The target here is peptidyl-tRNA hydrolase, an enzyme that frees tRNA from stray peptidyl-tRNAs, and the binder is an 84-residue minibinder. The structures and every change in binding described below were predicted by computation, not measured, so whether any of these designs really binds is unknown.

Target sequence: MKQVIVVRSDLEMSKGKIAAQVAHASVIAAFEAYYNHREWFNEWWNSGQKKIVVKVRGEEELVKIYMEAISNGLPASIVRDAGLTELPPGTITAVAIGPAPDDRVDKLTGGLKLL

Starting binder sequence: GYTFEELVDLEEELLEEMGREAKAGETKVSAKVLKLIKKLKEIAKELVEKYKKNIKTEEEEDEFDFAESMEQAAEEMLEIIKAQ

Structure prediction before any mutation:
């Protein structure tokens, strides 16, 4: 079981902003699993809550990964920034996939570089 | 008013309660988890408004960004529950 959080490398975000976006994406996807995939959430929680942060170059790739995750029945989240600091309103900043079986998550994210 | 540390503690409490349910093998969303989500939203929203008026340091900006993210996360959790 693992969760992979995908961030954009093409945005100029401070380290604190990146961390906040990752945390937001992670919590929502975990809650999605807690609510709709409880057995995956329970195993992930009890086995150490593995999280990996990776990057993509732009919004189009990020949205594509999110849509593929949803169409494959995986717990997933997509984060839009409110635009109060640093970024325009509605900027898509992060997607989280899982917690879910490693092989299911790897099919979508296995080729991406670590942040 | 609420502090940034109280927000962090509340998010940890929510995750710990979800984890206690996971360790117990529970499959239903408890009233306690729902109550914690609503409280998280309340506290995060208050801090977002407080910081909007008085951001002067990078640390305060980071705390604002976190509070904003947690307010949005709590709202999304409630929407997930409402949808089914």
């Amino acid at each position: 079981m693992k969760q992979v959080i995908v961030v954009r490398s093409d945005l100029e975000m401070s380290k604190g902003k990146i961390a906040a976006q990752v945390a937001h994406a992670s919590v929502i996807a975990a809650f999605e699993a807690y609510y709709n995939h409880r057995e995956w959430f329970n195993e992930w929680w009890n086995s150490g809550q593995k999280k990996i942060v990776v990057k993509v170059r732009g919004e189009e790739e990020l949205v594509k990964i999110y849509m593929e995750a949803i169409s494959n029945g995986l717990p997933a989240s997509i984060v839009r920034d409110a635009g109060l600091t640093e970024l325009p309103p509605g900027t898509i900043t992060a997607v989280a996939i899982g917690p879910a079986p490693d092989d299911r998550v790897d099919k979508l994210t296995g080729g991406l570089k670590l942040l | 008013g609420y502090t940034f540390e109280e927000l962090v503690d509340l998010e940890e409490e929510l995750l710990e309660e979800m984890g206690r349910e996971a360790k117990a093998g529970e499959t239903k969303v408890s009233a306690k988890v729902l109550k914690l989500i609503k409280k998280l939203k309340e506290i995060a929203k208050e801090l977002v408004e407080k910081y909007k008026k008085n951001i002067k340091t990078e640390e305060e900006e980071d705390e604002f960004d976190f509070a904003e993210s947690m307010e949005q996360a709590a709202e999304e959790m409630l929407e997930i529950i409402k949808a089914q």

The starting binder is modelled as three helices set against a largely helical face of the target. Helix 1 brings M18 to the target's F31, Y34 and F41, with A22 nearby against F41, N42 and W45. Helix 2 adds V33 on the target's Y34 and I37 on its F31. Helix 3 runs the length of the site: F64 meets the target's L84 and T85, D65 pairs with its K17, and M77, I80 and I81 reach its F31. This design is the first incumbent.

I would be grateful to learn whether the I80K variant is expected to keep, gain or lose binding to the target. In the incumbent, I80 on helix 3 rests against the target's F31, E32 and Y35.

Likely to gain binding, so I80K is carried forward. K80 is modelled touching the same three target residues and adding a salt bridge to E32. A positive charge facing the target's acid probably helps, while the lysine's long chain still covers its neighbors.

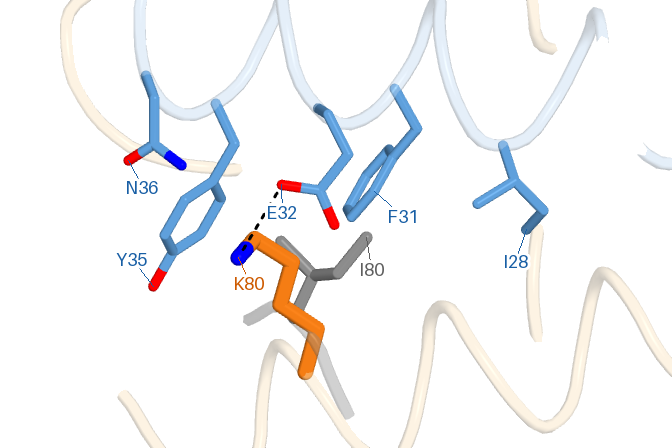
I80K, with the old side chain in gray, the new one in orange and the target's I28, F31, E32, Y35 and N36 in blue. Throughout, dashed lines are the polar contacts of just the one model drawn; the discussion ignores those that don't recur across predictions.

I'm planning to introduce E21F into the new incumbent. What happens to binding? E21, on helix 1, hydrogen-bonds to the target's Y34.

Predicted binding stays put, and the incumbent is unchanged. F21 finds no lasting contact with the target, and neighboring A22 lets go of the target's R38, F41 and N42. The binder's K28 and V29 pick up contacts with Y35, R38 and F31, which may offset those losses.

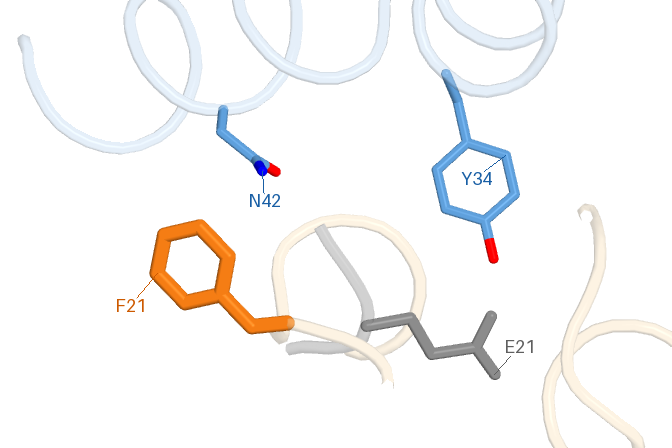
E21F, shown with the target's Y34 and N42.

Does M18V compromise recognition of the target? M18, on helix 1, lies among the target's F31, Y34 and F41.

Yes, recognition is predicted to be badly compromised, and the mutation is dropped. The model no longer settles on a reliable placement for the binder, so there are no new contacts to read. Valine is smaller than methionine and probably fills this greasy, aromatic patch less well.

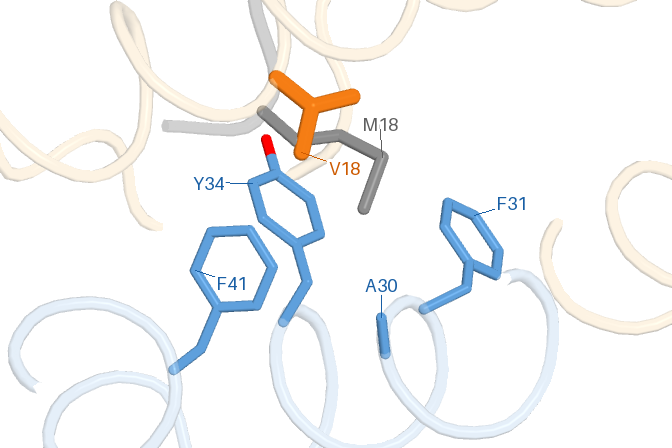
M18V, shown with the target's A30, F31, Y34 and F41.

What is the expected affinity change for the E68I variant? E68, on helix 3, forms a salt bridge with the target's K17 and touches its L84, but also sits near the like-charged D81.

A large increase is predicted, and E68I joins I80K in the incumbent. I68 keeps the contact with the target's L84, and the binder's Q72 now hydrogen-bonds to the backbone of R80. The salt bridge to K17 is gone, but so is the repulsion from D81, and a greasy side chain likely suits L84 better.

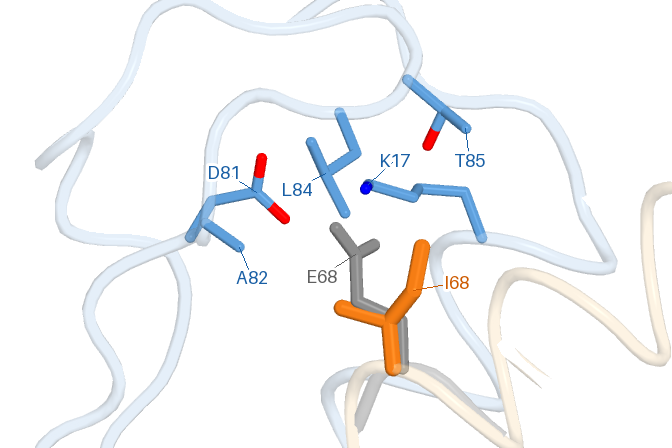
E68I, shown with the target's K17, D81, A82, L84 and T85.

Is L15M an upgrade over the incumbent for binding? L15, on helix 1, leans on the target's W45.

No, it's predicted to be a sideways move, and L15 stays. M15 leans on W45 just as leucine does, though the binder's F66 loses its contact with the target's A23. The two side chains are similar in size and both greasy, which probably explains the small effect.

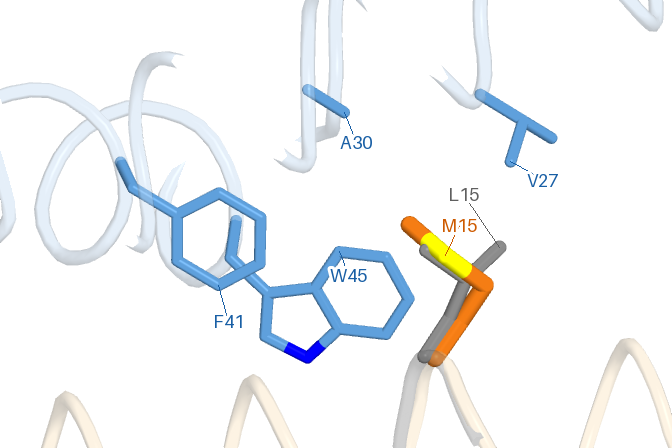
L15M, shown with the target's V27, A30, F41 and W45.

Quick sanity check on D65Y: gain, loss, or wash? D65, on helix 3, makes a salt bridge to the target's K17 and a hydrogen bond to its T85, with the like-charged E86 close by.

Loss, and a large one by prediction; D65 stays. Y65 touches the target's K17, A20, Q21 and T85 and hydrogen-bonds to Q21 and D81, so it is hardly short of contacts. What it lacks is the negative charge that answered K17, and that is the likeliest cost.

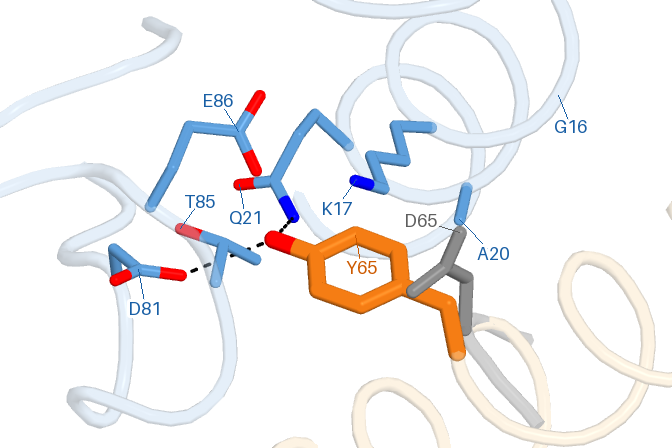
D65Y, shown with the target's G16, K17, A20, Q21, D81, T85 and E86.

I would be grateful to learn whether the F64N variant is expected to keep, gain or lose binding to the target. F64, on helix 3, covers the target's L84 and T85.

Likely to lose binding, and by a wide margin, so the incumbent stands. N64 makes no lasting contact with the target, and neighboring D65 gives up its hydrogen bond to T85. A small polar side chain is probably a poor substitute for a large greasy one beside L84.

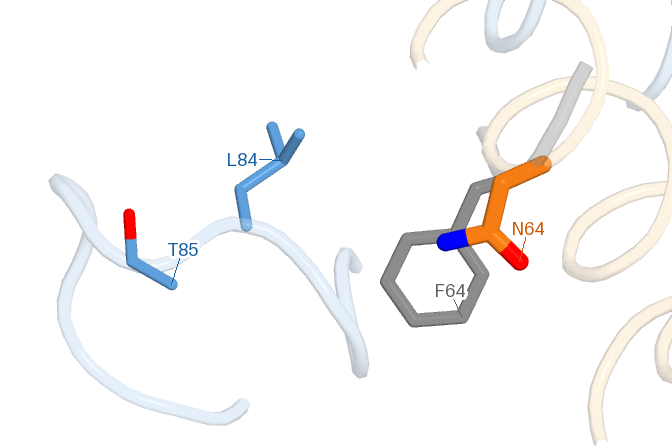
F64N, shown with the target's L84 and T85.

I'm planning to introduce F64M instead. What happens to binding? The starting point is the same F64, resting on the target's L84 and T85.

Binding is predicted to decrease, though less severely than with asparagine, and F64 remains. M64 only grazes T85 and loses L84. Methionine is greasy but not aromatic, so being greasy seems to help here without being enough.

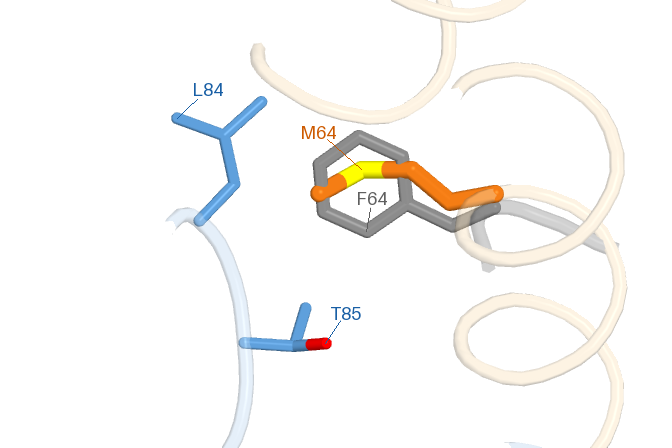
F64M, shown with the target's L84 and T85.

Does E21M compromise recognition of the target? E21 still hydrogen-bonds to the target's Y34 in the incumbent.

Yes, recognition is predicted to suffer heavily, and E21 stays. M21 lies against Y34 without the hydrogen bond, while the binder's K23 loses its backbone hydrogen bond to the target's N42. The missing bond to Y34 cannot be the whole story, since E21F lost it too at little predicted cost.

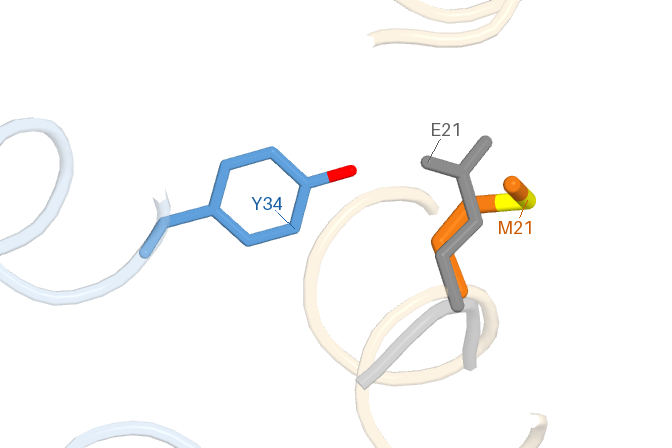
E21M, shown with the target's Y34.

What is the expected affinity change for the K28Q variant? K28, in the loop after helix 1, comes only marginally near the target's Y34 and R38.

None to speak of, by prediction, and K28 is kept. Q28 has the same marginal contacts. Removing a positive charge probably matters little where the side chain hardly meets the target.

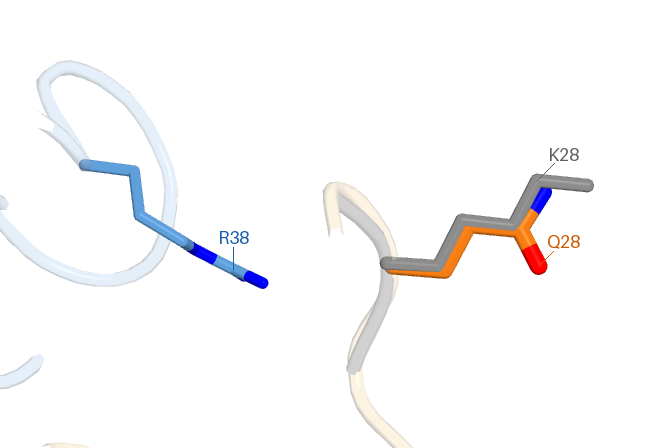
K28Q, shown with the target's R38.

Is E21L an upgrade over the incumbent for binding? It replaces the same E21, with its hydrogen bond to the target's Y34.

No, it's predicted to be a steep downgrade, and E21 holds its place. L21 touches Y34, but the binder's V33 loses that same tyrosine, and M77 loses the target's V27 and I28. Leucine fares like methionine here, yet the contacts don't explain why phenylalanine was tolerated.

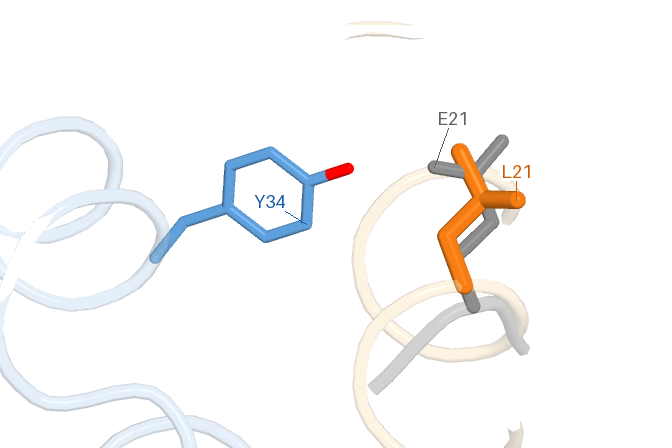
E21L, shown with the target's Y34.

Quick sanity check on D62I/F66D/S69R: gain, loss, or wash? All three are on helix 3. D62 just brushes the target's G16, F66 sits on its A23, and S69 touches A20 and H24 while hydrogen-bonding to the backbone of A20.

Loss, again predicted to be large, and none of the three is kept. The whole binder shifts. I62 has no lasting contact, D66 hydrogen-bonds to the target's H24, and R69 reaches H24, V79 and R80. Swapping small S69 for bulky arginine may contribute to the shift, but the three effects cannot be separated.

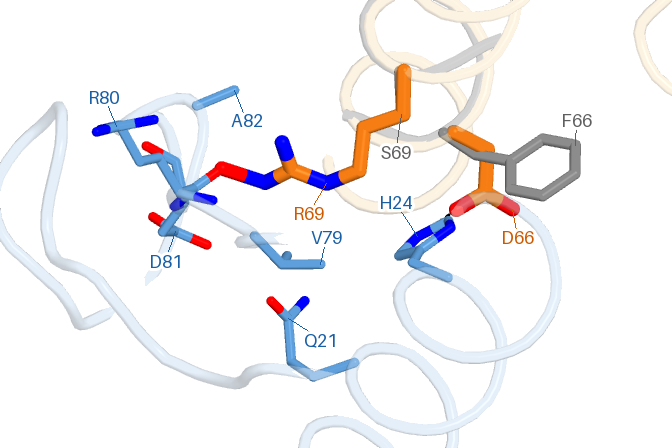
S69R and F66D, with the old binder laid onto the new pose and the target's Q21, H24, V79, R80, D81 and A82 drawn.

I would be grateful to learn whether the F64V/D65Q/M77F variant is expected to keep, gain or lose binding to the target. F64 covers the target's L84 and T85, D65 pairs with K17 and hydrogen-bonds to T85, and M77 touches V27, I28 and F31.

Likely to lose binding, by a large margin, so the incumbent carries on. The binder shifts again. V64 keeps only L84, Q65 hydrogen-bonds to the backbone of R80 and A82, and F77 moves to Y34 and Y35. Uncharged Q65 cannot replace the salt bridge to K17, though the blame cannot be divided among the three.

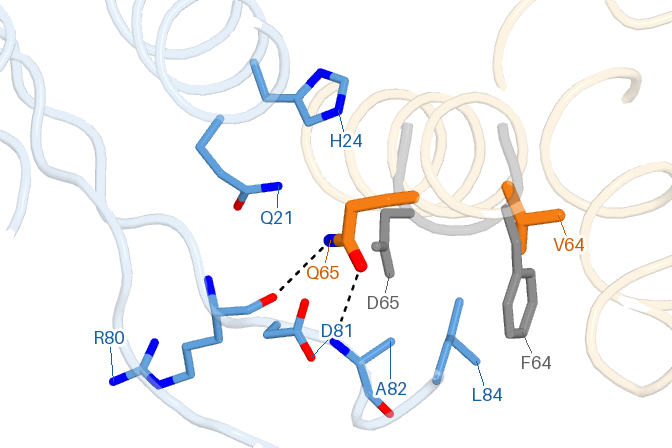
D65Q and F64V, with the old binder laid onto the new pose and the target's Q21, H24, R80, D81, A82 and L84 drawn.

I'm planning to introduce K52A. What happens to binding? K52, on helix 2, rests against the target's L84.

Predicted binding stays put, and K52 is retained. A52 is too short to keep the contact. The lysine's touch on L84 therefore seems to contribute little.

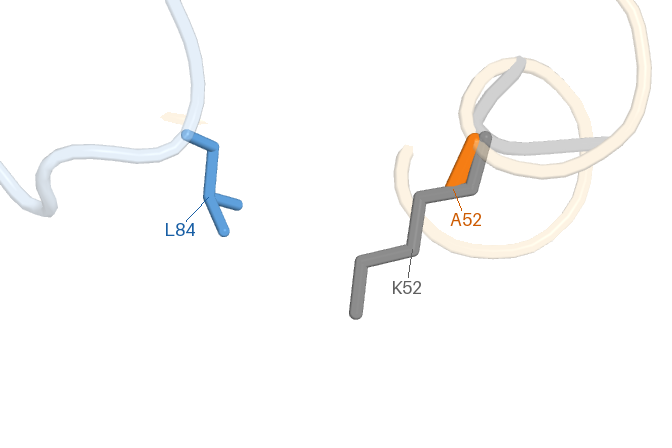
K52A, shown with the target's L84.

Does M70I compromise recognition of the target? M70, on helix 3, meets the target's A23.

Yes, recognition is predicted to be compromised, and M70 stays. I70 has no lasting contact, F66 slides from the target's A23 to A19 and A20, and the binder's V33 and M77 lose Y34 and V27. Isoleucine is just as greasy but has a shorter reach, which may be why A23 is lost.

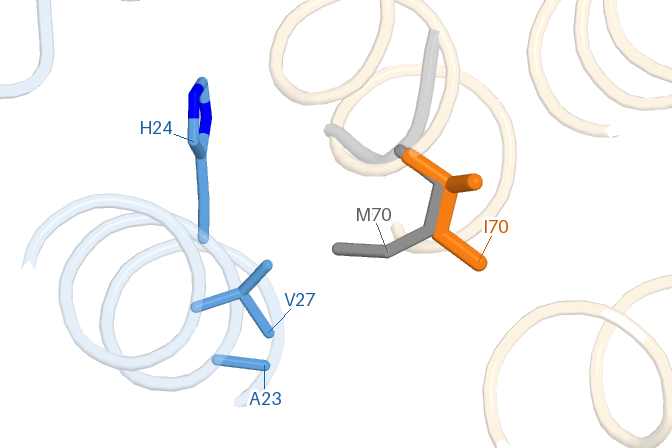
M70I, shown with the target's A23, H24 and V27.

What is the expected affinity change for the D62H variant? D62, on helix 3, just brushes the target's G16.

A decrease is predicted, and D62 remains. H62 actually sits more firmly against G16, so the contacts don't explain the result.

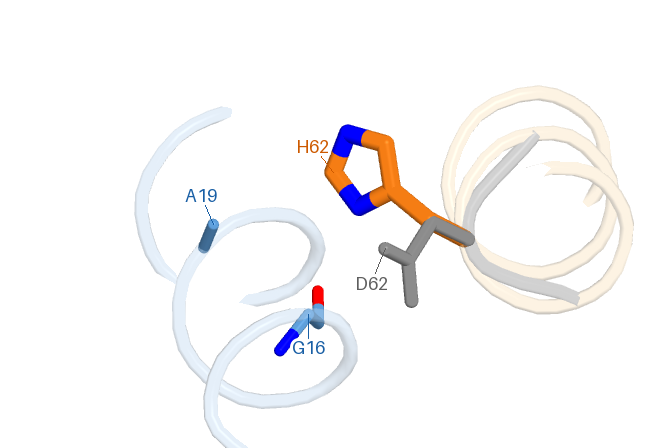
D62H, shown with the target's G16 and A19.

Is V29L/Q72M/A73L an upgrade over the incumbent for binding? V29, in the loop after helix 1, touches the target's Y35. On helix 3, Q72 touches H24 and A82 and hydrogen-bonds to the backbone of R80, while A73 lies on I28.

No, it's predicted to be a severe downgrade, and all three are dropped. L29 turns to the target's Y34, M72 holds nothing, and L73 reaches I28 and F31. Methionine's side chain cannot readily replace glutamine's hydrogen bond, but no single mutation can be blamed.

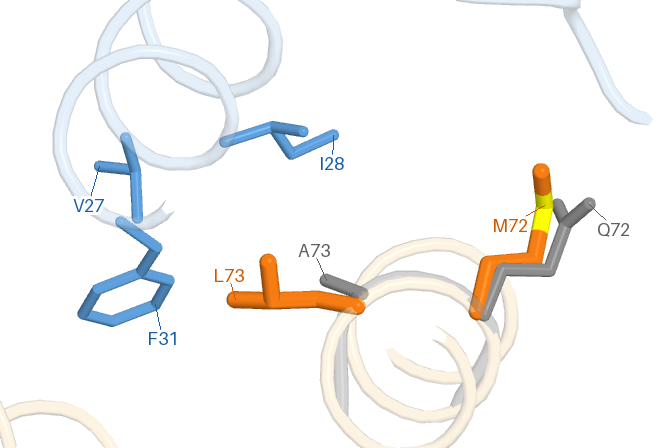
A73L and Q72M, with the old binder laid onto the new pose and the target's V27, I28 and F31 drawn.

Quick sanity check on E11F/E21D/I55L: gain, loss, or wash? E11, on helix 1, barely reaches the target's V27, E21 hydrogen-bonds to Y34, and I55, in the loop after helix 2, is clear of the target.

Gain, by prediction, and all three are carried forward. F11 now lies against V27, D21 keeps the hydrogen bond to Y34 and touches its ring too, and L55 remains clear. Greasy F11 beside V27 is a plausible help, but the gain belongs to the set.

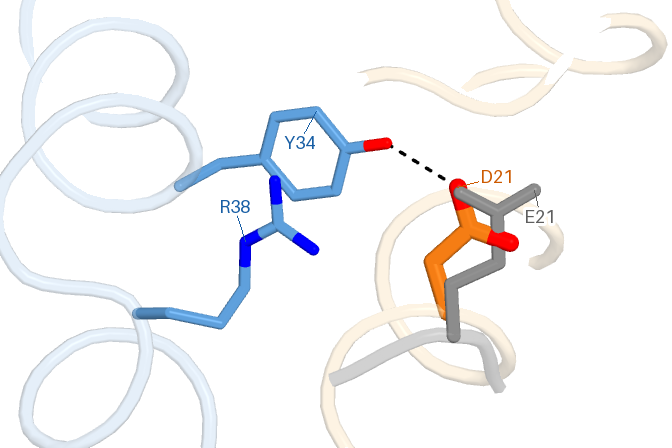
E21D, shown with the target's Y34 and R38.

That last variant is the best design overall, predicted to be far better than the starting one. It carries E11F, E21D, I55L, E68I and I80K.

Final binder sequence: GYTFEELVDLFEELLEEMGRDAKAGETKVSAKVLKLIKKLKEIAKELVEKYKKNLKTEEEEDEFDFAISMEQAAEEMLEKIKAQ

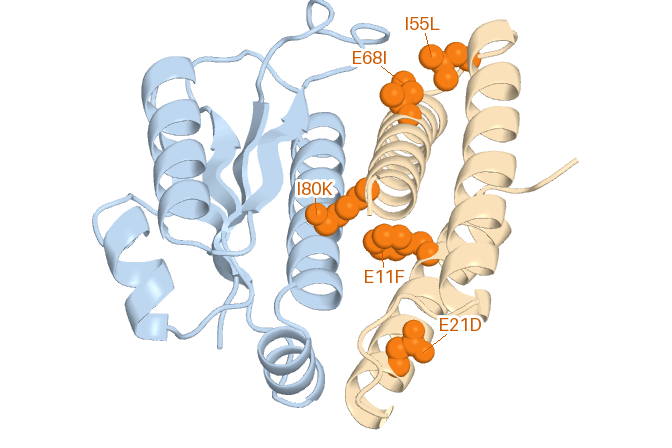
The whole final complex, with the target in pale blue, the binder in pale orange and the side chains that differ from the start as orange spheres.

What, then, does this target want from a binder? The predictions favor greasy side chains of the right size over its greasy patches: methionine at 18 among F31, Y34 and F41, phenylalanine at 64 over L84 and T85, isoleucine at 68 on L84, and methionine at 70 by A23. They favor charges that answer the target's own: an acid at 65 for K17 and a lysine at 80 for E32. An acid at 68, close to D81, looks best avoided.

Position 21 is subtler. Aspartate arrived in a winning set, methionine and leucine look costly, and phenylalanine looks neutral, so no simple rule fits. Phenylalanine at 11 is promising but untested alone. Keeping D62 is favored over histidine, for reasons the contacts don't show. S69 and Q72, which hydrogen-bond to the target's backbone, are probably worth keeping, though they were changed only alongside other residues. Positions 15, 28 and 52 tolerated the single changes tried. Finally, more contacts need not mean better predicted binding: Y65 gained several and still fared far worse.